The target is a phage tail fiber assembly protein, or possibly one domain of it, and the binder is a nanobody.

Target sequence: MKDAEAEKLFRIREAEGTKNSLMQVAGEHIAPLQDAADLEIATEEETSLLEAWKKYRVLLNRVDTSTAPDIEWPIIPAL

Starting nanobody: QVQLQESGGGLVQPGGSLRLSCAASGTISLLLVAGWYRQAPGKERELVASIDHNDDTYYAESVEGRFTISRDNVKNTLYLQMNSLKPEDTAMYYCRDPAYNSWGQGTQVTVSS

The predicted pose of the binder on its target:
Amino acid sequence: MKDAEAEKLFRIREAEGTKNSLMQVAGEHIAPLQDAADLEIATEEETSLLEAWKKYRVLLNRVDTSTAPDIEWPIIPAL
Amino acid sequence: QVQLQESGGGLVQPGGSLRLSCAASGTISLLLVAGWYRQAPGKERELVASIDHNDDTYYAESVEGRFTISRDNVKNTLYLQMNSLKPEDTAMYYCRDPAYNSWGQGTQVTVSS
Repeated sequence: MKDAEAEKLFRIREAEGTKNSLMQVAGEHIAPLQDAADLEIATEEETSLLEAWKKYRVLLNRVDTSTAPDIEWPIIPAL
Repeated sequence: QVQLQESGGGLVQPGGSLRLSCAASGTISLLLVAGWYRQAPGKERELVASIDHNDDTYYAESVEGRFTISRDNVKNTLYLQMNSLKPEDTAMYYCRDPAYNSWGQGTQVTVSS
């Protein structure tokens, strides 16, 4: 198997790691915002940010890593 | 929104070492998932190394054992330590942050006797 095939597999494995890592980050941001919403003490800003992070996570989950390196990553919300 | 600035490139002899830096401007944790790519003249840009949120690293076969990627989250800086450099490592090296679809402008590495 030539370098081109190994390179493609490397890019896919790396892209999978990227997706998994960003999914973890999204979950970490969503959890406290969801708690605030569940307790009905979320501010307007927290509610907006929760929606943005949920939309981000939905789009991120849909990313097909087998198309690496031609992946269009969703833009992470403002931190 | 995120700007990446590479530095540390230069001219070095085969067998030498260089340490590249990529400084991210903006908010903390801009380099949650980040990597180094390189492009030699007339060739496609290729992934060299990356590091993810959990500090797991990925290396192209051509550089494994010779290059080390690392990150300093306090300084918001990504590094690439390049040892045992070869002429085929000659390229423009770019920093990338996929969370923001950001690229740096690049730093030239030239390995020549």

Residues are numbered sequentially along each chain, without an antibody numbering scheme. All structures and binding outcomes here are computational estimates, and none has been measured.

The nanobody sits against a target helix and the target's C-terminal tail. Its framework residues L47 and A60 cover target F10, CDR1 rests on target T18, L22 and V25, and CDR2 hydrogen-bonds to target E14, S21 and Q24. CDR3 runs along the tail at target W73, I75 and I76. The starting design is the current lead until a variant improves on it, and every change is made to the nanobody.

## Round 1

Is the T27I, Y58N, Y100W variant predicted to strengthen or weaken binding?

Result: Predicted to weaken it. In the lead, T27 grazes target L79, Y58 lies against target F10 and E14, and Y100 rests on target I76. The variant has no reliably modelled placement. Losing the ring at 58 or enlarging the one at 100 could disturb packing, but the changes cannot be separated.

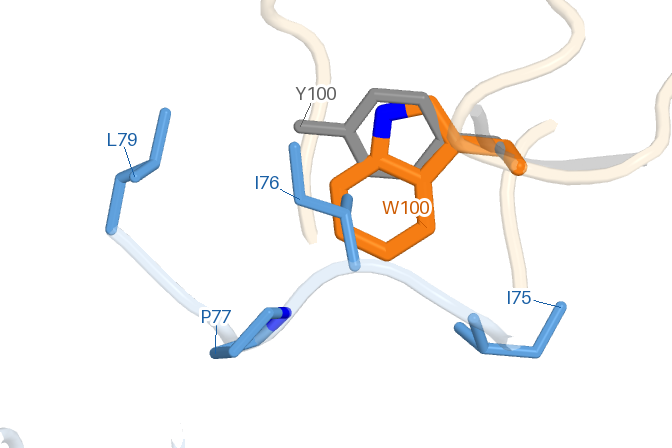
Y100W near target I75, I76, P77 and L79, with the old side chain gray, the new one orange and target residues blue. Here and below, any dashes link polar atoms that lie close in one sampled model; some don't hold up in repeat predictions, and the text doesn't count them.

## Round 2

Is the T27I, Y100F, N101S variant predicted to bind more strongly?

Result: No, it appears to bind far more weakly, and its position is uncertain. CDR3's N101 hydrogen-bonds to the backbone of target W73 and touches I75. Serine may be too short for this, though the other two changes could also contribute.

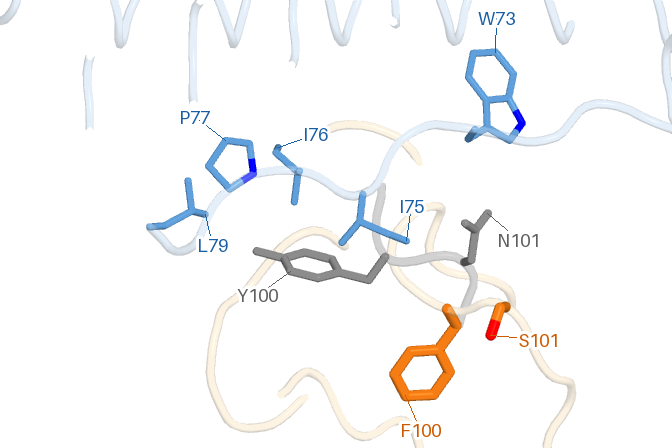
N101S and Y100F, overlaid on the earlier pose, near target W73, I75, I76, P77 and L79.

## Round 3

Does S50Y with A99V make a better or a worse predicted binder?

Result: A worse one, with no dependable pose. CDR2's S50 hydrogen-bonds to target E14, while CDR3's A99 pairs backbone to backbone with target I76. Both are small residues close to the target, so either larger replacement might crowd it.

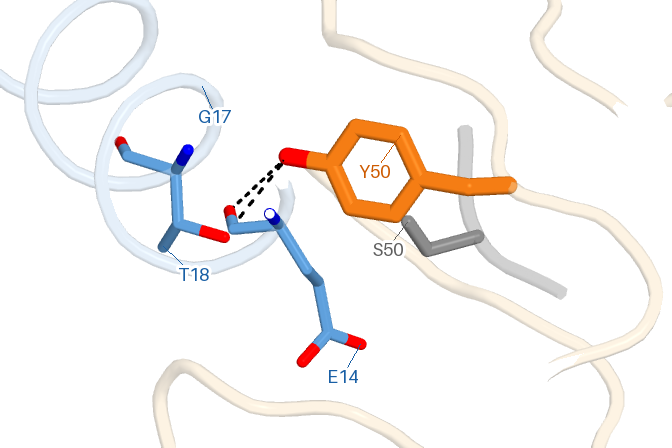
S50Y beside target E14, G17 and T18.

## Round 4

Would A99G alone be expected to tighten or loosen the grip?

Result: Loosen it, and the modelled placement becomes uncertain. Glycine can still form backbone hydrogen bonds, but it lacks the methyl group alanine offers target I76. That loss, or added flexibility, may matter in this version of CDR3.

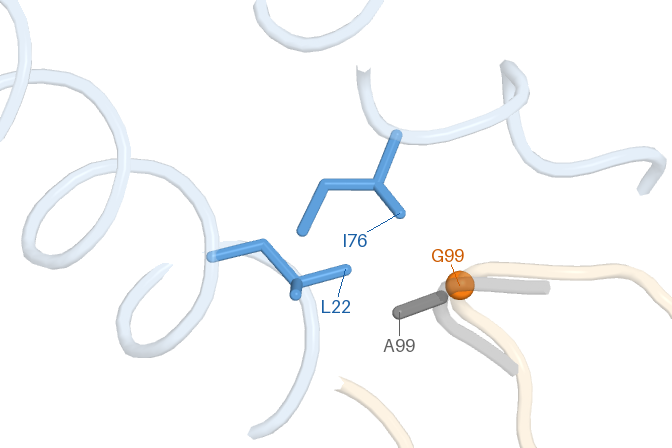
A99G beside target L22 and I76.

## Round 5

Is N54A predicted to strengthen or weaken binding?

Result: Neither; predicted binding stays about the same, and the lead stands. CDR2's N54 hydrogen-bonds to target Q24, whereas alanine makes no lasting contact. The bond seems dispensable, perhaps because water can replace it.

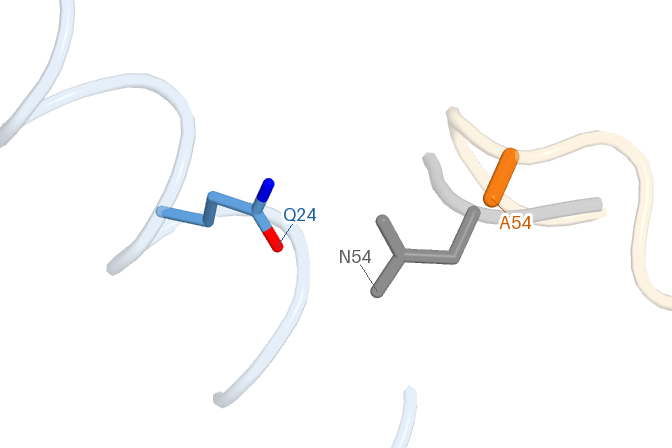
N54A beside target Q24.

## Round 6

Is L32R predicted to bind more strongly?

Result: No, it appears to bind much more weakly. CDR1's L32 sits against target V25, a match of two nonpolar side chains. With arginine, the nanobody finds no convincing placement, plausibly because a long, charged group suits this greasy spot poorly.

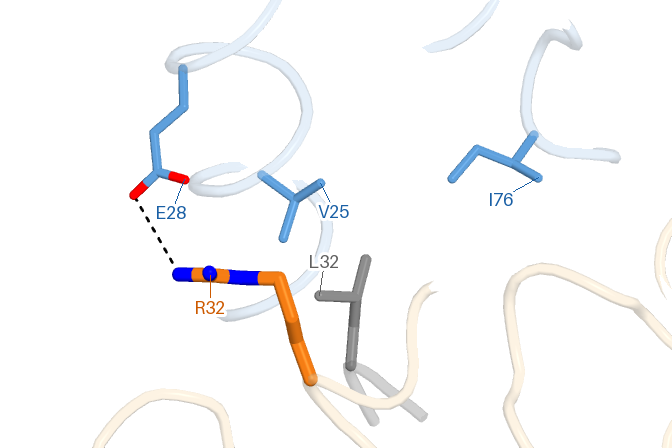
L32R near target V25, E28 and I76.

## Round 7

Does R96D make a better or a worse predicted binder?

Result: A far worse one, without a trustworthy pose. R96, at the base of CDR3, only brushes target W73, so its contacts do not explain the loss. Reversing its charge might unsettle the loop or repel this acidic target.

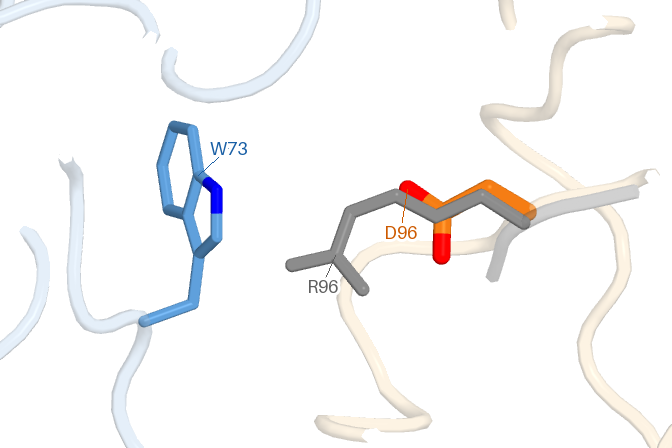
R96D near target W73.

## Round 8

Would T27I with V33T be expected to tighten or loosen the grip?

Result: Loosen it greatly, leaving the binding position unresolved. CDR1's V33 nestles against target T18 and L22. Threonine has a similar shape but brings a hydroxyl to a largely nonpolar contact. That is a plausible cost, although T27I is not tested alone.

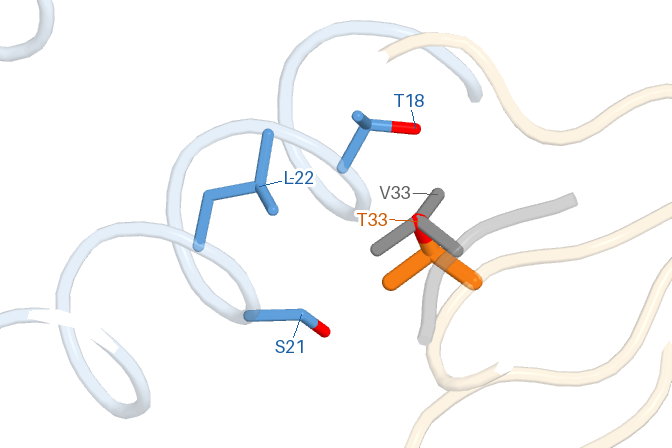
V33T beside target T18, S21 and L22.

## Round 9

Is the H53Y, P98Y, A99G variant predicted to strengthen or weaken binding?

Result: Predicted to strengthen it, and all three changes enter the current lead. Y53 keeps histidine's contacts with target S21, Q24 and V25, and reaches farther to hydrogen-bond with E28. Y98 keeps proline's contact with target T18 and trades W73 for packing and a hydrogen bond at E14. G99 retains the backbone bond to target I76.

Meanwhile, Y58 leaves target F10, and N101 loses target W73 and I75. The tyrosine hydroxyls suit the glutamates and may outweigh these losses, though neither is tested alone. A99G is unfavorable by itself, so its effect is either offset or altered here.

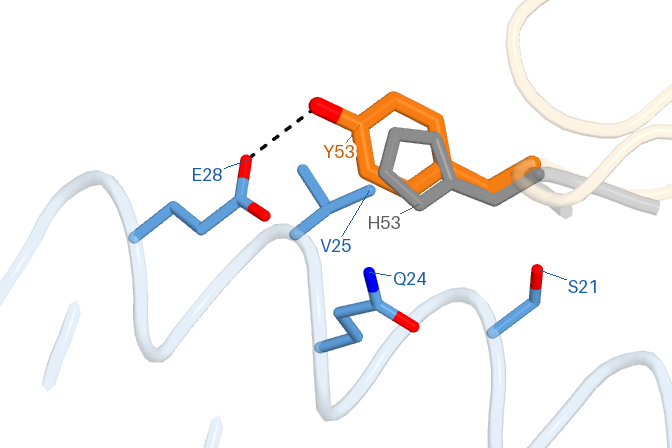
H53Y beside target S21, Q24, V25 and E28.

## Round 10

Is the Y53H, N54H, Y58L variant predicted to bind more strongly?

Result: No, it appears to bind more weakly. H53 adds a hydrogen bond to target S21 but loses E28. H54 keeps the bond to target Q24, and L58 touches target F10 and R13 as well as E14. Elsewhere, L32 leaves target V25 and S50 loses its bond to target E14. The new contacts apparently cannot make up for these losses.

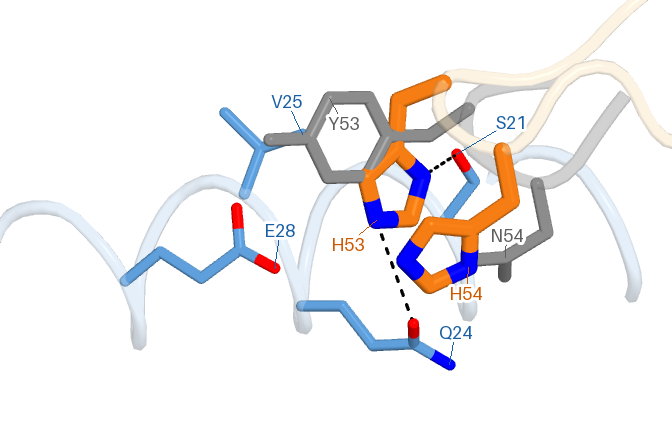
Y53H and N54H beside target S21, Q24, V25 and E28.

## Round 11

Does S29F make a better or a worse predicted binder?

Result: A better one, and it becomes the lead. CDR1's S29 only skims target H29, while phenylalanine packs against the rings of target H29 and W53. The nanobody's N101 also regains its bond to the target W73 backbone. Added aromatic contact is a likely contributor.

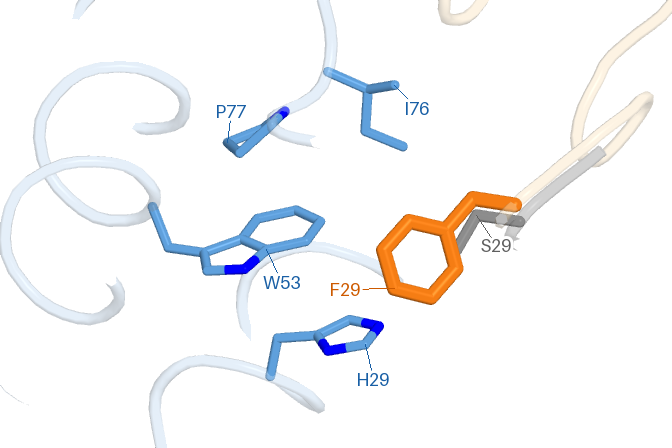
S29F near target H29, W53, I76 and P77.

## Round 12

Would T27N be expected to tighten or loosen the grip?

Result: Loosen it. CDR1's T27 grazes target A78, and asparagine only grazes A78 and L79. F29 gains contact with target I76 and L79, but N101 loses its bond to target W73. The cost may be indirect, through a shift along the tail.

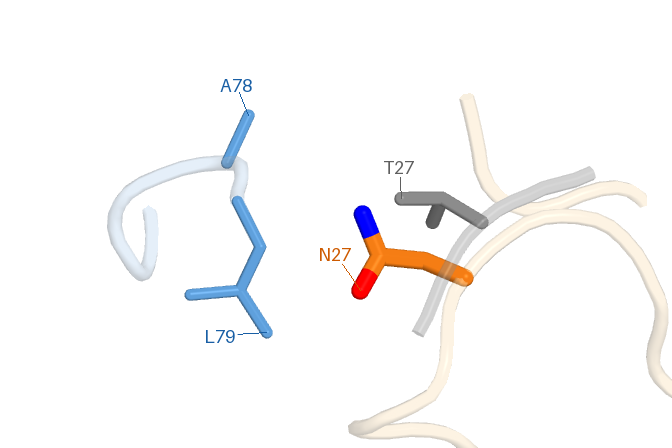
T27N near target A78 and L79.

## Round 13

Is the F29L, G99D, N101Y variant predicted to strengthen or weaken binding?

Result: Predicted to weaken it sharply, with no settled pose. The changes remove the ring facing target H29 and W53, put a charge beside nonpolar target I76, and replace the amide that bonds to target W73. Any could be responsible.

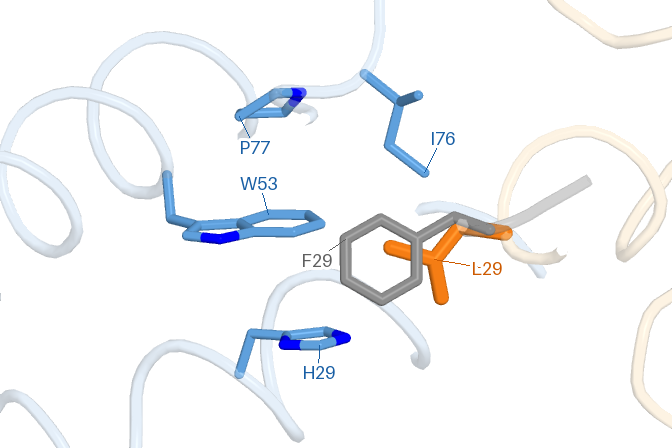
F29L, overlaid on the earlier pose, near target H29, W53, I76 and P77.

## Round 14

Is Y58R predicted to bind more strongly?

Result: No, it appears to bind more weakly. Like tyrosine, this CDR2 arginine lies against target E14, but no salt bridge appears. Y53 loses its packing on target S21, and N101 its bond to target W73. The ring may seat the nanobody better than a flexible, charged chain.

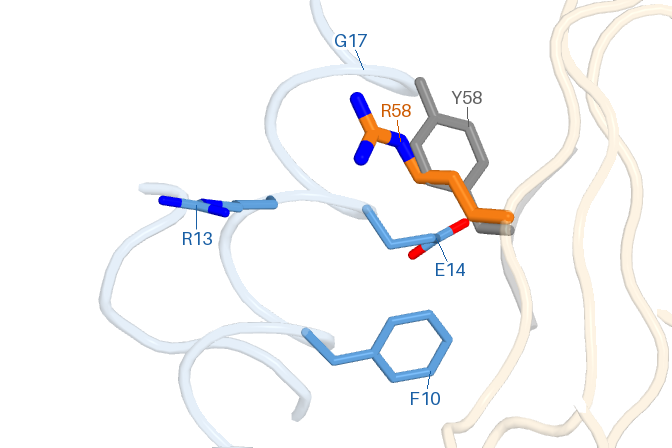
Y58R near target F10, R13, E14 and G17.

## Round 15

Does L31G with N54Y make a better or a worse predicted binder?

Result: A better one, and both changes are kept. Neither leucine nor glycine at CDR1 position 31 makes persistent target contact. Y54 packs against target Q24 in place of asparagine's hydrogen bond. F29 leaves target H29 and W53, and the nanobody's D52 leaves target S21. The new ring or a more flexible CDR1 might help, but the contacts do not clearly explain the gain.

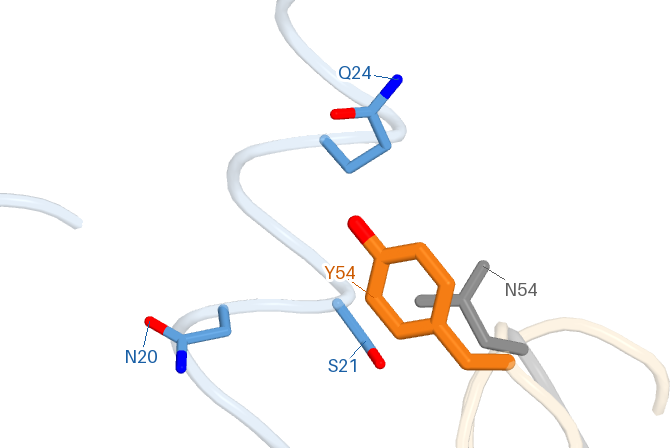
N54Y near target N20, S21 and Q24.

## Round 16

Would F29S, Y54K and G99P together be expected to tighten or loosen the grip?

Result: Loosen it greatly. Position 29 loses its faint contact with target L79, and K54 only brushes target S21 and Q24. P99 keeps the backbone bond to target I76 and adds packing on L22 and I76. Losing two aromatic rings or stiffening CDR3 may outweigh that addition.

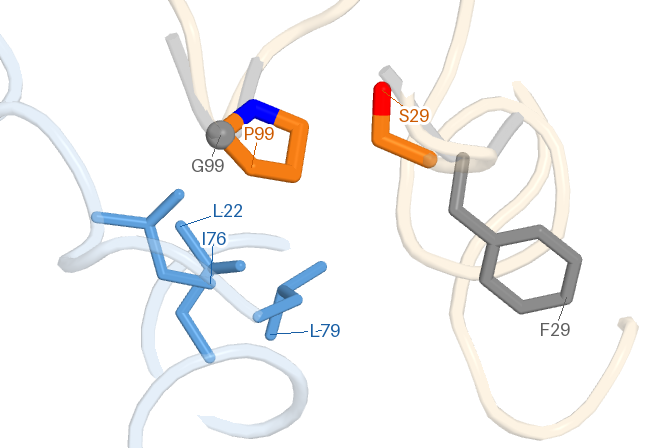
G99P and F29S near target L22, I76 and L79.

## Round 17

Is the Y53R, R96P, G99Y variant predicted to strengthen or weaken binding?

Result: Predicted to weaken it severely, with no credible placement. Arginine could pair with target E28, but it replaces a ring spanning target S21 to E28. Proline constrains the CDR3 base near target W73, and tyrosine may crowd target I76. Their separate effects are unknown.

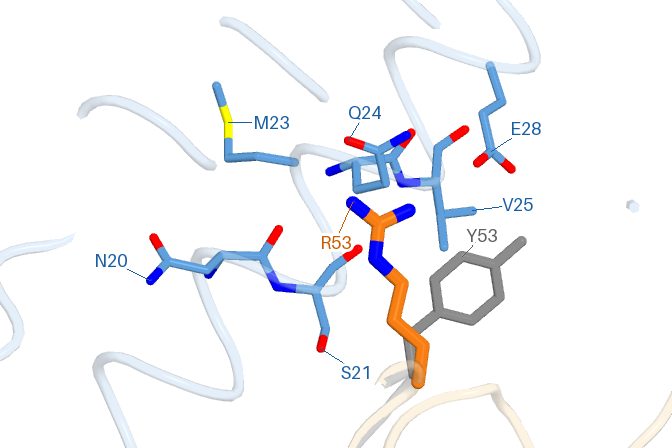
Y53R, overlaid on the earlier pose, near target N20, S21, M23, Q24, V25 and E28.

## What the predictions favor

The best design comes from round 15 and carries S29F, L31G, H53Y, N54Y, P98Y and A99G. It is predicted to bind far better than the start, with a confidently modelled interface.

Final nanobody: QVQLQESGGGLVQPGGSLRLSCAASGTIFLGLVAGWYRQAPGKERELVASIDYYDDTYYAESVEGRFTISRDNVKNTLYLQMNSLKPEDTAMYYCRDYGYNSWGQGTQVTVSS

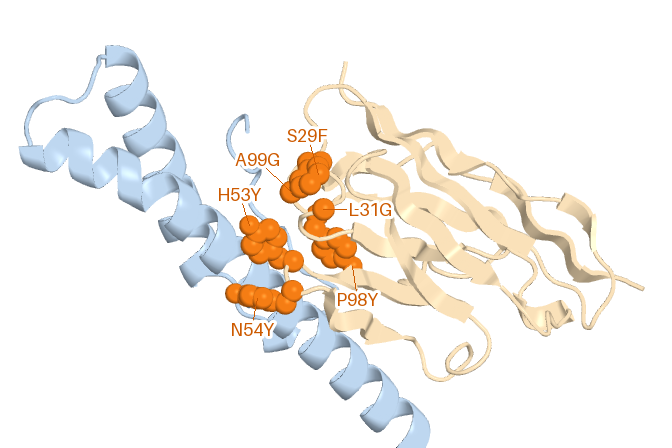
The final complex, with the target pale blue, the nanobody pale orange and side chains that differ from the start as orange spheres.

Along the target helix, the predictions favor nonpolar packing combined with hydroxyls that reach glutamates. Nanobody L32 and V33 cover target V25, L22 and T18, while L47 and A60 cover target F10. S50 and Y98 hydrogen-bond to target E14, with Y58 packed alongside, and Y53 spans target S21 to E28. Position 54 does not seem to need a hydrogen bond to target Q24.

At the tail, the favored design pairs the backbone of G99 with target I76 and rests Y100 against it. Phenylalanine is favored at 29, though its contacts shift between designs.

The predictions argue against arginine at 32 or 58, aspartate at 96 and asparagine at 27. Bulk at 50 or 99 and a polar group at 33 also look unfavorable, though that evidence comes only from combined changes.